Designing a nanobody against a Gemmatimonadota single-stranded DNA-binding protein

The starting design is a nanobody that sits against the strands and a neighbouring loop of its target, a single-stranded DNA-binding protein from Gemmatimonadota.

Target sequence: MSRCLNKATLIGYLGADPEIRTISSGARVAQFSVGTTRRWEGRDGTPREKTQWHRVLVWDTLPATFGLVEKYLRKGDRVYVEGEIDYRSYETDPGDTRWTTEIKASEVLGAGNAAERDGERPRSTGRQPQAPAQEQVPALPL

Starting nanobody: QVQLVETGGGLVQPGGSLRLSCTASGFIDDDGIMTWYRQAPGKQRELVAVIFVRNDRANYTDSVRGRFTISRDNTKNMVYLQMNSLKPEDTAVYYCNVFDNPSWGQGTQVTVSS

This is the structural model for those sequences.
């Protein structure tokens, strides 16, 4: 019997500091967005780019990873993320169902922490676009 | 742009070891990511391992975790891949690169004969 594979890998930049939430069960989750930028040439030869924001969750059931995210990961950090793709629905009003895509992380590695950035050289010429404001999405219990 | 030269490939028996080396020339940002990829015949190139330039933290695909170790020499823009407990499915051309660099080296062939 074959097992399924659900795996996503992202390398990108954080759009904002991670948010930490405690849900009703007492479990804690860290949430952040990773920006990835695709560049190409349009049909008319014009340079194009698009940044996509990936919602990443780290649950405290991975206590070492959760702790590193909570303590060290900050806006603008370059990050490697590996995890599972999860589709989740929620209601904003009666009968108004919304869908979100999340990456339930199993690995998160950053280049460093904010304290290690004092006196740093300028960043590379690759821009770090600002993450768009996003509607608050309720966390689900484990 | 960064130019890459991979060395250290060869023929090895299953269970054997090889150490690959990669010399990178050109500027590498201090928040850069150095990588190893591999491409088996008839397959797409796949990521094997990454190392962050700033702090030397590393990660690996599941198929090589525990068997392969990526490292680098901070003074020389060199990256290494120590491959232990090699299996026939590790047979591929191995490439290093710096993330988001468009240029590739020639790669180095690793063959694990069963």
């Amino acid at each position: 019997m074959s097992r399924c594979l659900n795996k996503a890998t992202l390398i990108g930049y954080l759009g904002a500091d991670p948010e930490i939430r405690t849900i009703s069960s007492g479990a804690r989750v860290a949430q952040f967005s990773v920006g990835t930028t695709r560049r190409w040439e349009g049909r008319d030869g014009t340079p194009r780019e698009k940044t996509q924001w990936h919602r990443v969750l780290v649950w405290d059931t991975l206590p070492a990873t959760f702790g590193l995210v909570e303590k060290y990961l900050r806006k603008g950090d370059r990050v490697y993320v590996e995890g599972e793709i999860d589709y989740r629905s929620y209601e904003t009003d009666p009968g108004d169902t919304r869908w979100t895509t999340e990456i339930k992380a199993s690995e998160v590695l950053g280049a460093g922490n904010a304290a290690e950035r004092d006196g740093e050289r300028p960043r590379s010429t690759g821009r770090q676009p600002q993450a768009p404001a996003q509607e608050q999405v309720p966390a689900l219990p484990l | 742009q960064v130019q890459l030269v991979e060395t250290g490939g060869g023929l090895v028996q299953p269970g054997g070891s090889l150490r690959l080396s990669c010399t990178a020339s050109g500027f590498i940002d201090d928040d850069g990511i150095m990588t190893w990829y591999r491409q088996a015949p008839g397959k797409q190139r796949e990521l094997v391992a990454v190392i962050f330039v700033r702090n030397d933290r590393a990660n690996y695909t599941d198929s090589v975790r525990g068997r392969f170790t990526i490292s680098r020499d901070n003074t020389k823009n060199m990256v290494y891949l120590q491959m232990n407990s090699l299996k026939p499915e590790d047979t591929a051309v191995y490439y290093c690169n710096v993330f988001d660099n468009p240029s590739w080296g020639q790669g180095t062939q690793v063959t694990v004969s069963s």

Residues are numbered sequentially along each chain, not by an antibody scheme. The binder's CDR2 loop supplies much of the contact: its F52 lies against target V79, Y80, L109, G110 and A111, and its V50 and N59 also meet target Y80. Binder I33 in CDR1 rests on target R78, and binder F99 in CDR3 touches target I11 and R78. All structures and outcomes here are computed, and none has been confirmed by experiment. Each round mutates the incumbent, the best design so far.

Round 1. What follows from G to S at position 32 and A to S at position 58? Binder G32 has no steady contact, and A58 only grazes target L109. Result: The variant is a better predicted binder and becomes the incumbent. The serines merely brush target R78 and L109. Elsewhere, binder D29 gains a hydrogen bond to target S124 and binder L47 meets target I11, while binder R65 loses its salt bridge to target E82. The benefit may be indirect, and neither mutation can be credited alone.

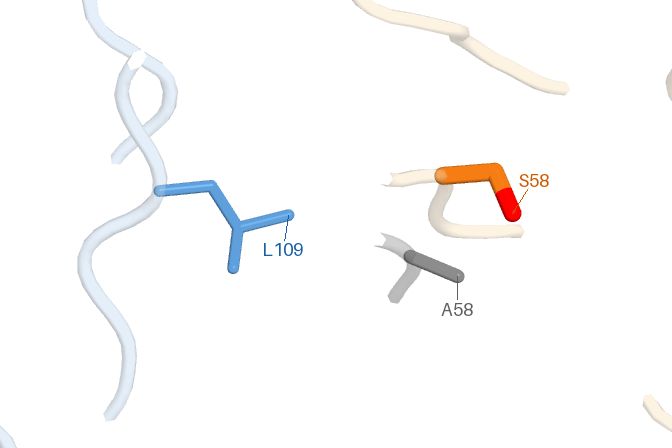
A to S at position 58 beside target L109, with the old side chain gray, the new one orange and the target blue. Only one of the repeated predictions is pictured each time, with dashes for its possible hydrogen bonds; a bond that most other predictions lack is treated as absent in the text.

Round 2. How does the design respond to D to E at position 31 and R to Q at position 54? Binder D31 hydrogen-bonds to target S124, while binder R54 touches target A111 near the like charges of R117 and R121. Result: The predicted loss is large, and the incumbent stays. No reliable pose emerges, so contacts cannot show whether the longer acid or the missing arginine is responsible.

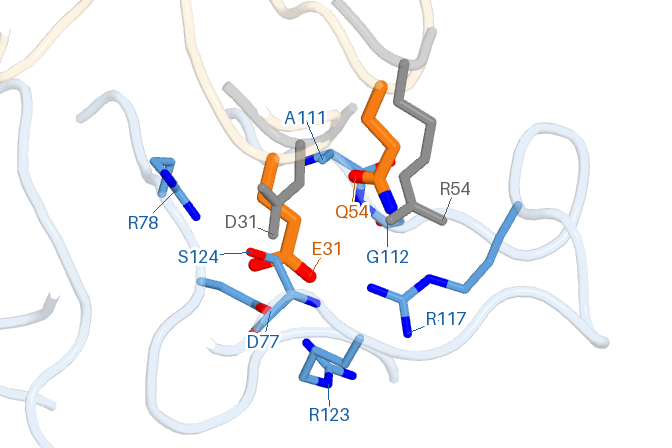
D to E at position 31 and R to Q at position 54, overlaid on the earlier pose near target A111, R117 and S124.

Round 3. What does F to Y at position 99 do? Binder F99 nestles against target I11, G12, Y13 and R78. Result: This variant is a far poorer predicted binder, with no dependable placement, and F99 is kept. Tyrosine adds only a hydroxyl, which may be hard to accommodate in this partly nonpolar patch.

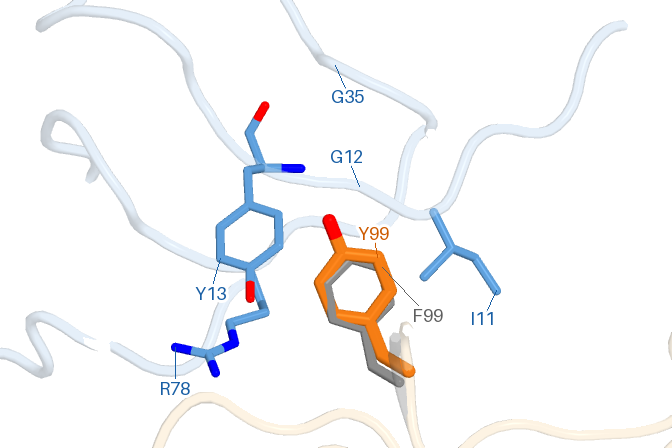
F to Y at position 99, overlaid on the earlier pose near target I11, G12, Y13 and R78.

Round 4. What comes of D to Y at position 31 with N to I at position 59? Binder D31 hydrogen-bonds to target S124, and binder N59 lies against target Y80 and L109 while hydrogen-bonding to E107. Result: A large predicted loss leaves the incumbent in place. The pose is uncertain. Isoleucine's side chain cannot keep the bond to target E107, a plausible cause, but the two mutations are not tested separately.

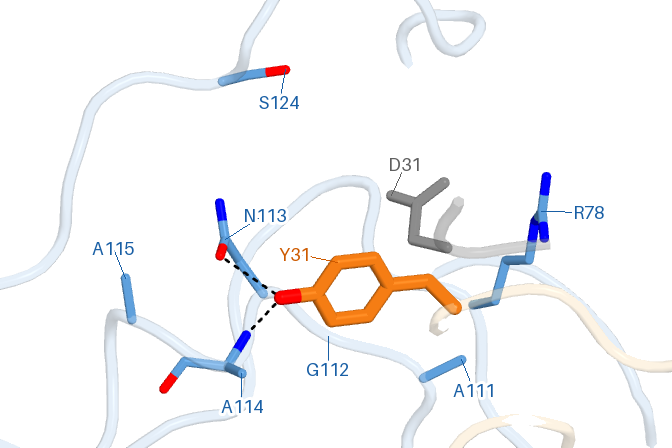
D to Y at position 31, with target R78, A111 and S124.

Round 5. How does D to W at position 31 fare? The binder's aspartate touches target S124 and hydrogen-bonds to it. Result: The mutation brings a predicted gain and is carried forward. W31 lies against target A111 and R123. Its broad ring probably offers this target loop more nonpolar surface than a small acid can.

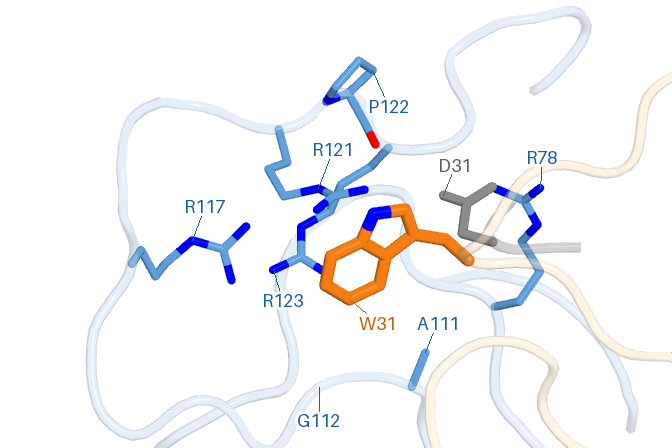
D to W at position 31, with target A111, R121, P122 and R123.

Round 6. What is the effect of N to S at position 59? In the current incumbent, N59 simply rests against target Y80. Result: Serine makes a better predicted binder, which takes over as incumbent. S59 keeps the contact with target Y80 and hydrogen-bonds to target E107. Binder N55 also gains a hydrogen bond to the backbone of target G112, and binder R65 regains its salt bridge with target E82. A shorter polar side chain may let this face settle more closely.

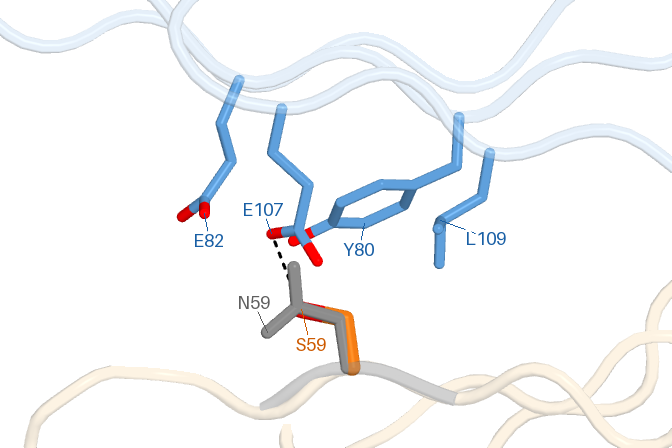
N to S at position 59, with target Y80, E82, E107 and L109.

Round 7. What happens with D to Y at position 29? Binder D29 forms a salt bridge with target R78. Result: There is a large predicted loss, so D29 remains. The variant finds no convincing pose, perhaps because a bulky neutral ring cannot replace the acid as a charge partner for the arginine.

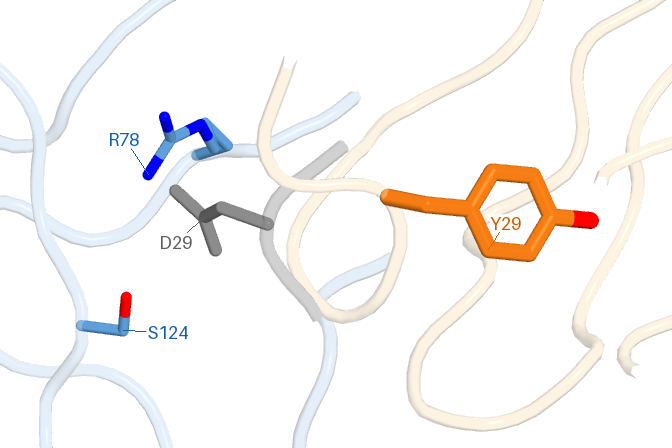
D to Y at position 29, overlaid on the earlier pose near target R78 and S124.

Round 8. Where does S to L at position 59 lead? Binder S59 touches target Y80 and hydrogen-bonds to target E107. Result: The leucine variant is a much poorer predicted binder and is set aside. Its placement is unresolved, but the likely trouble is nonpolar bulk beside an acid that has lost its hydrogen-bond partner.

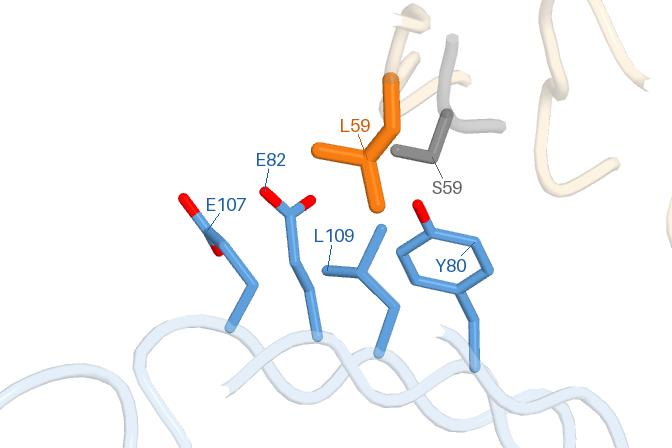
S to L at position 59, with target Y80, E107 and L109.

Round 9. What does W to L at position 31 bring? Binder W31 now lies against target A111, R121, P122 and S124, with a hydrogen bond to the P122 backbone. Result: Predicted binding is about level, and the incumbent keeps W31. Leucine only skims target R78, A111 and R127. Binder D100 gains a hydrogen bond to target Y13, while binder R54 loses a salt bridge with target E116. Tryptophan's particular contacts therefore seem dispensable, or are offset by shifts elsewhere.

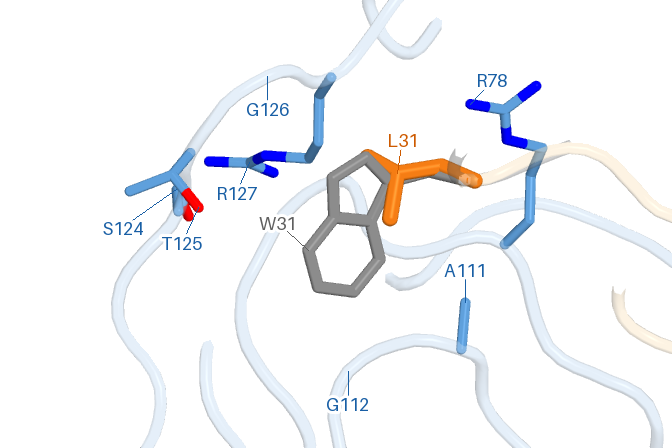
W to L at position 31, with target R78, A111 and R127.

Round 10. How does S to Y at position 59 compare with the incumbent? The binder's serine sits on target Y80 and bonds to target E107. Result: The predicted loss is large, no trustworthy pose appears, and serine stays. Tyrosine also has a hydroxyl, but its ring probably carries that group too far out and crowds the site.

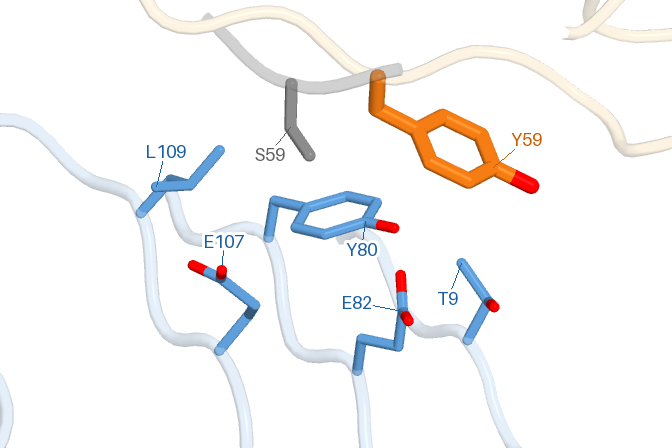
S to Y at position 59, with target T9, Y80, E82 and E107.

Round 11. What follows from F to K at position 52? Binder F52 covers target V79, Y80, L109, G110 and A111. Result: Lysine yields a far poorer predicted binder with no settled pose, and it is not kept. A flexible, charged chain presumably cannot stand in for a flat ring on this largely nonpolar surface.

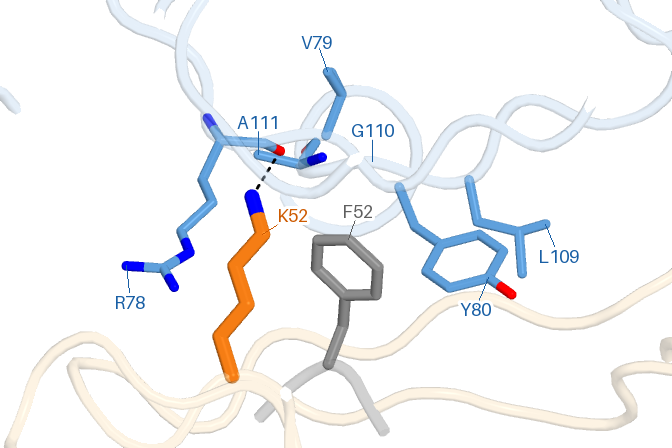
F to K at position 52, with target V79, Y80, L109, G110 and A111.

Round 12. What do V to M at position 50 and S to M at position 58 do together? Binder V50 rests on target Y80, while binder S58 lightly touches target E107 and L109. Result: The pair produces a large predicted loss, and the incumbent stands. The longer side chains may crowd the interface, but without a credible pose or single mutations the cause stays open.

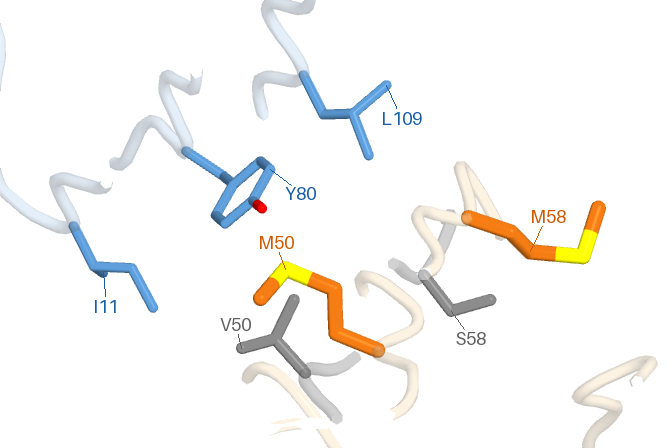
V to M at position 50 and S to M at position 58, with target I11, Y80 and L109.

Round 13. How does the design take F to R at position 52? The binder's ring spans target V79, Y80 and L109 through A111. Result: This is a much poorer predicted binder, so F52 is retained. The variant cannot be placed reliably. Arginine has a flat end group, but as with lysine, its charge probably suits the patch badly.

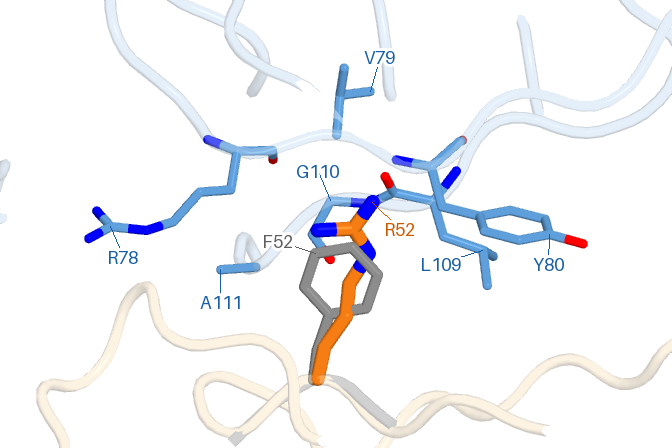
F to R at position 52, overlaid on the earlier pose near target V79, Y80 and L109.

Round 14. What comes of S to F at position 59 with F to L at position 99? Binder S59 contacts target Y80 and E107, and binder F99 meets target I11, G12, Y13 and R78. Result: A large predicted loss follows, with an uncertain pose, and neither mutation is kept. Given the earlier rounds, bulk at position 59 could be explanation enough, so the effect of leucine at 99 remains unknown.

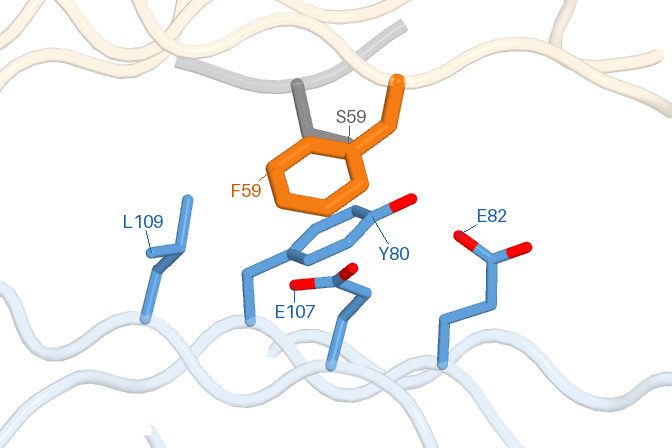
S to F at position 59, with target Y80, E82, E107 and L109.

Round 15. What is the effect of I to W at position 33? Binder I33 leans on target R78. Result: The variant is a far poorer predicted binder and lacks a dependable pose, so I33 stays. Tryptophan may be too large for a spot where binder D29 and F99 gather around the same arginine.

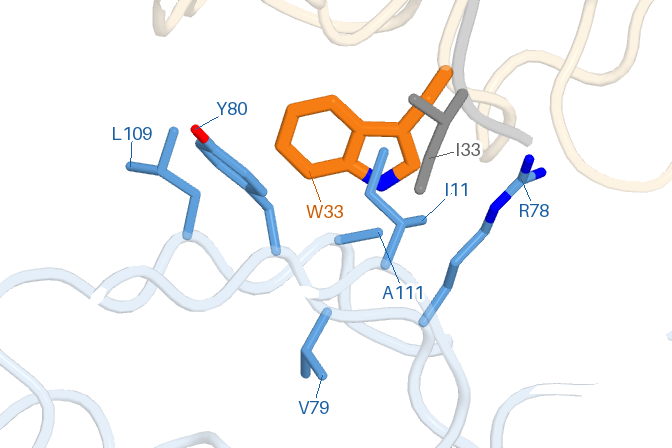
I to W at position 33, with target I11, R78, V79 and Y80.

Round 16. What happens with S to E at position 59? Binder S59 lies against target Y80 and shares a hydrogen bond with target E107. Result: Glutamate causes a large predicted loss, and the incumbent is unchanged. No clear pose is found. The longer, negative side chain would probably be repelled by target E107 and nearby E82.

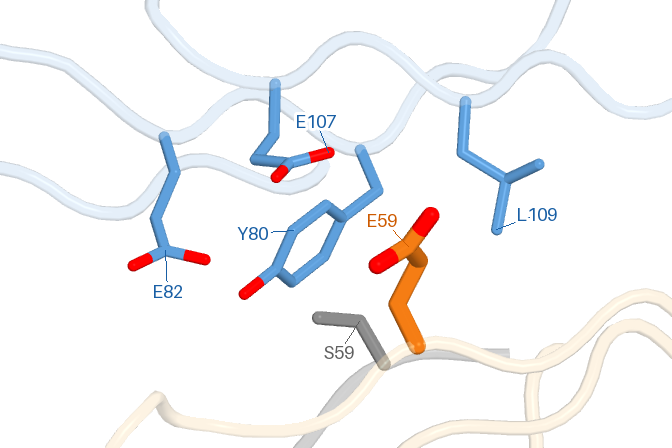
S to E at position 59, with target Y80, E82 and E107.

The best design overall is the incumbent from round 6. It carries D to W at position 31, G to S at position 32, A to S at position 58 and N to S at position 59. It is a far better predicted binder than the starting design, and its interface is modelled with confidence.

Final nanobody: QVQLVETGGGLVQPGGSLRLSCTASGFIDDWSIMTWYRQAPGKQRELVAVIFVRNDRSSYTDSVRGRFTISRDNTKNMVYLQMNSLKPEDTAVYYCNVFDNPSWGQGTQVTVSS

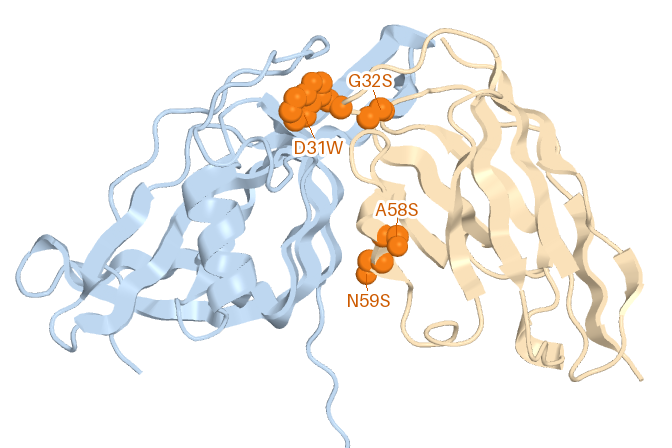
The whole final complex, with the target pale blue, the binder pale orange and the side chains that differ from the start as orange spheres.

For this target, the predictions favor nonpolar packing bordered by well-matched polar groups. Phenylalanine suits binder position 52, over target V79, Y80 and L109 through A111, and position 99, beside target I11 and Y13. Binder position 59 does best with a small hydrogen-bond donor, serine, facing target E107. Target R78 appears to want an acid at binder position 29 and a modest nonpolar side chain at 33. Position 31 is more tolerant: tryptophan improves on aspartate, and leucine does about as well as tryptophan. The serines at 32 and 58 are supported only as a pair.

Around these positions, the modelled binder uses N55 and R57 to hydrogen-bond to the backbone of the target loop, and its R54, D62, R65 and D100 pair with target E116, K7, E82 and R39, respectively, although no round tests these contacts singly. The predictions argue against positive charge at binder position 52, bulk or negative charge at 59, tyrosine at 29 or 99, and tryptophan at 33.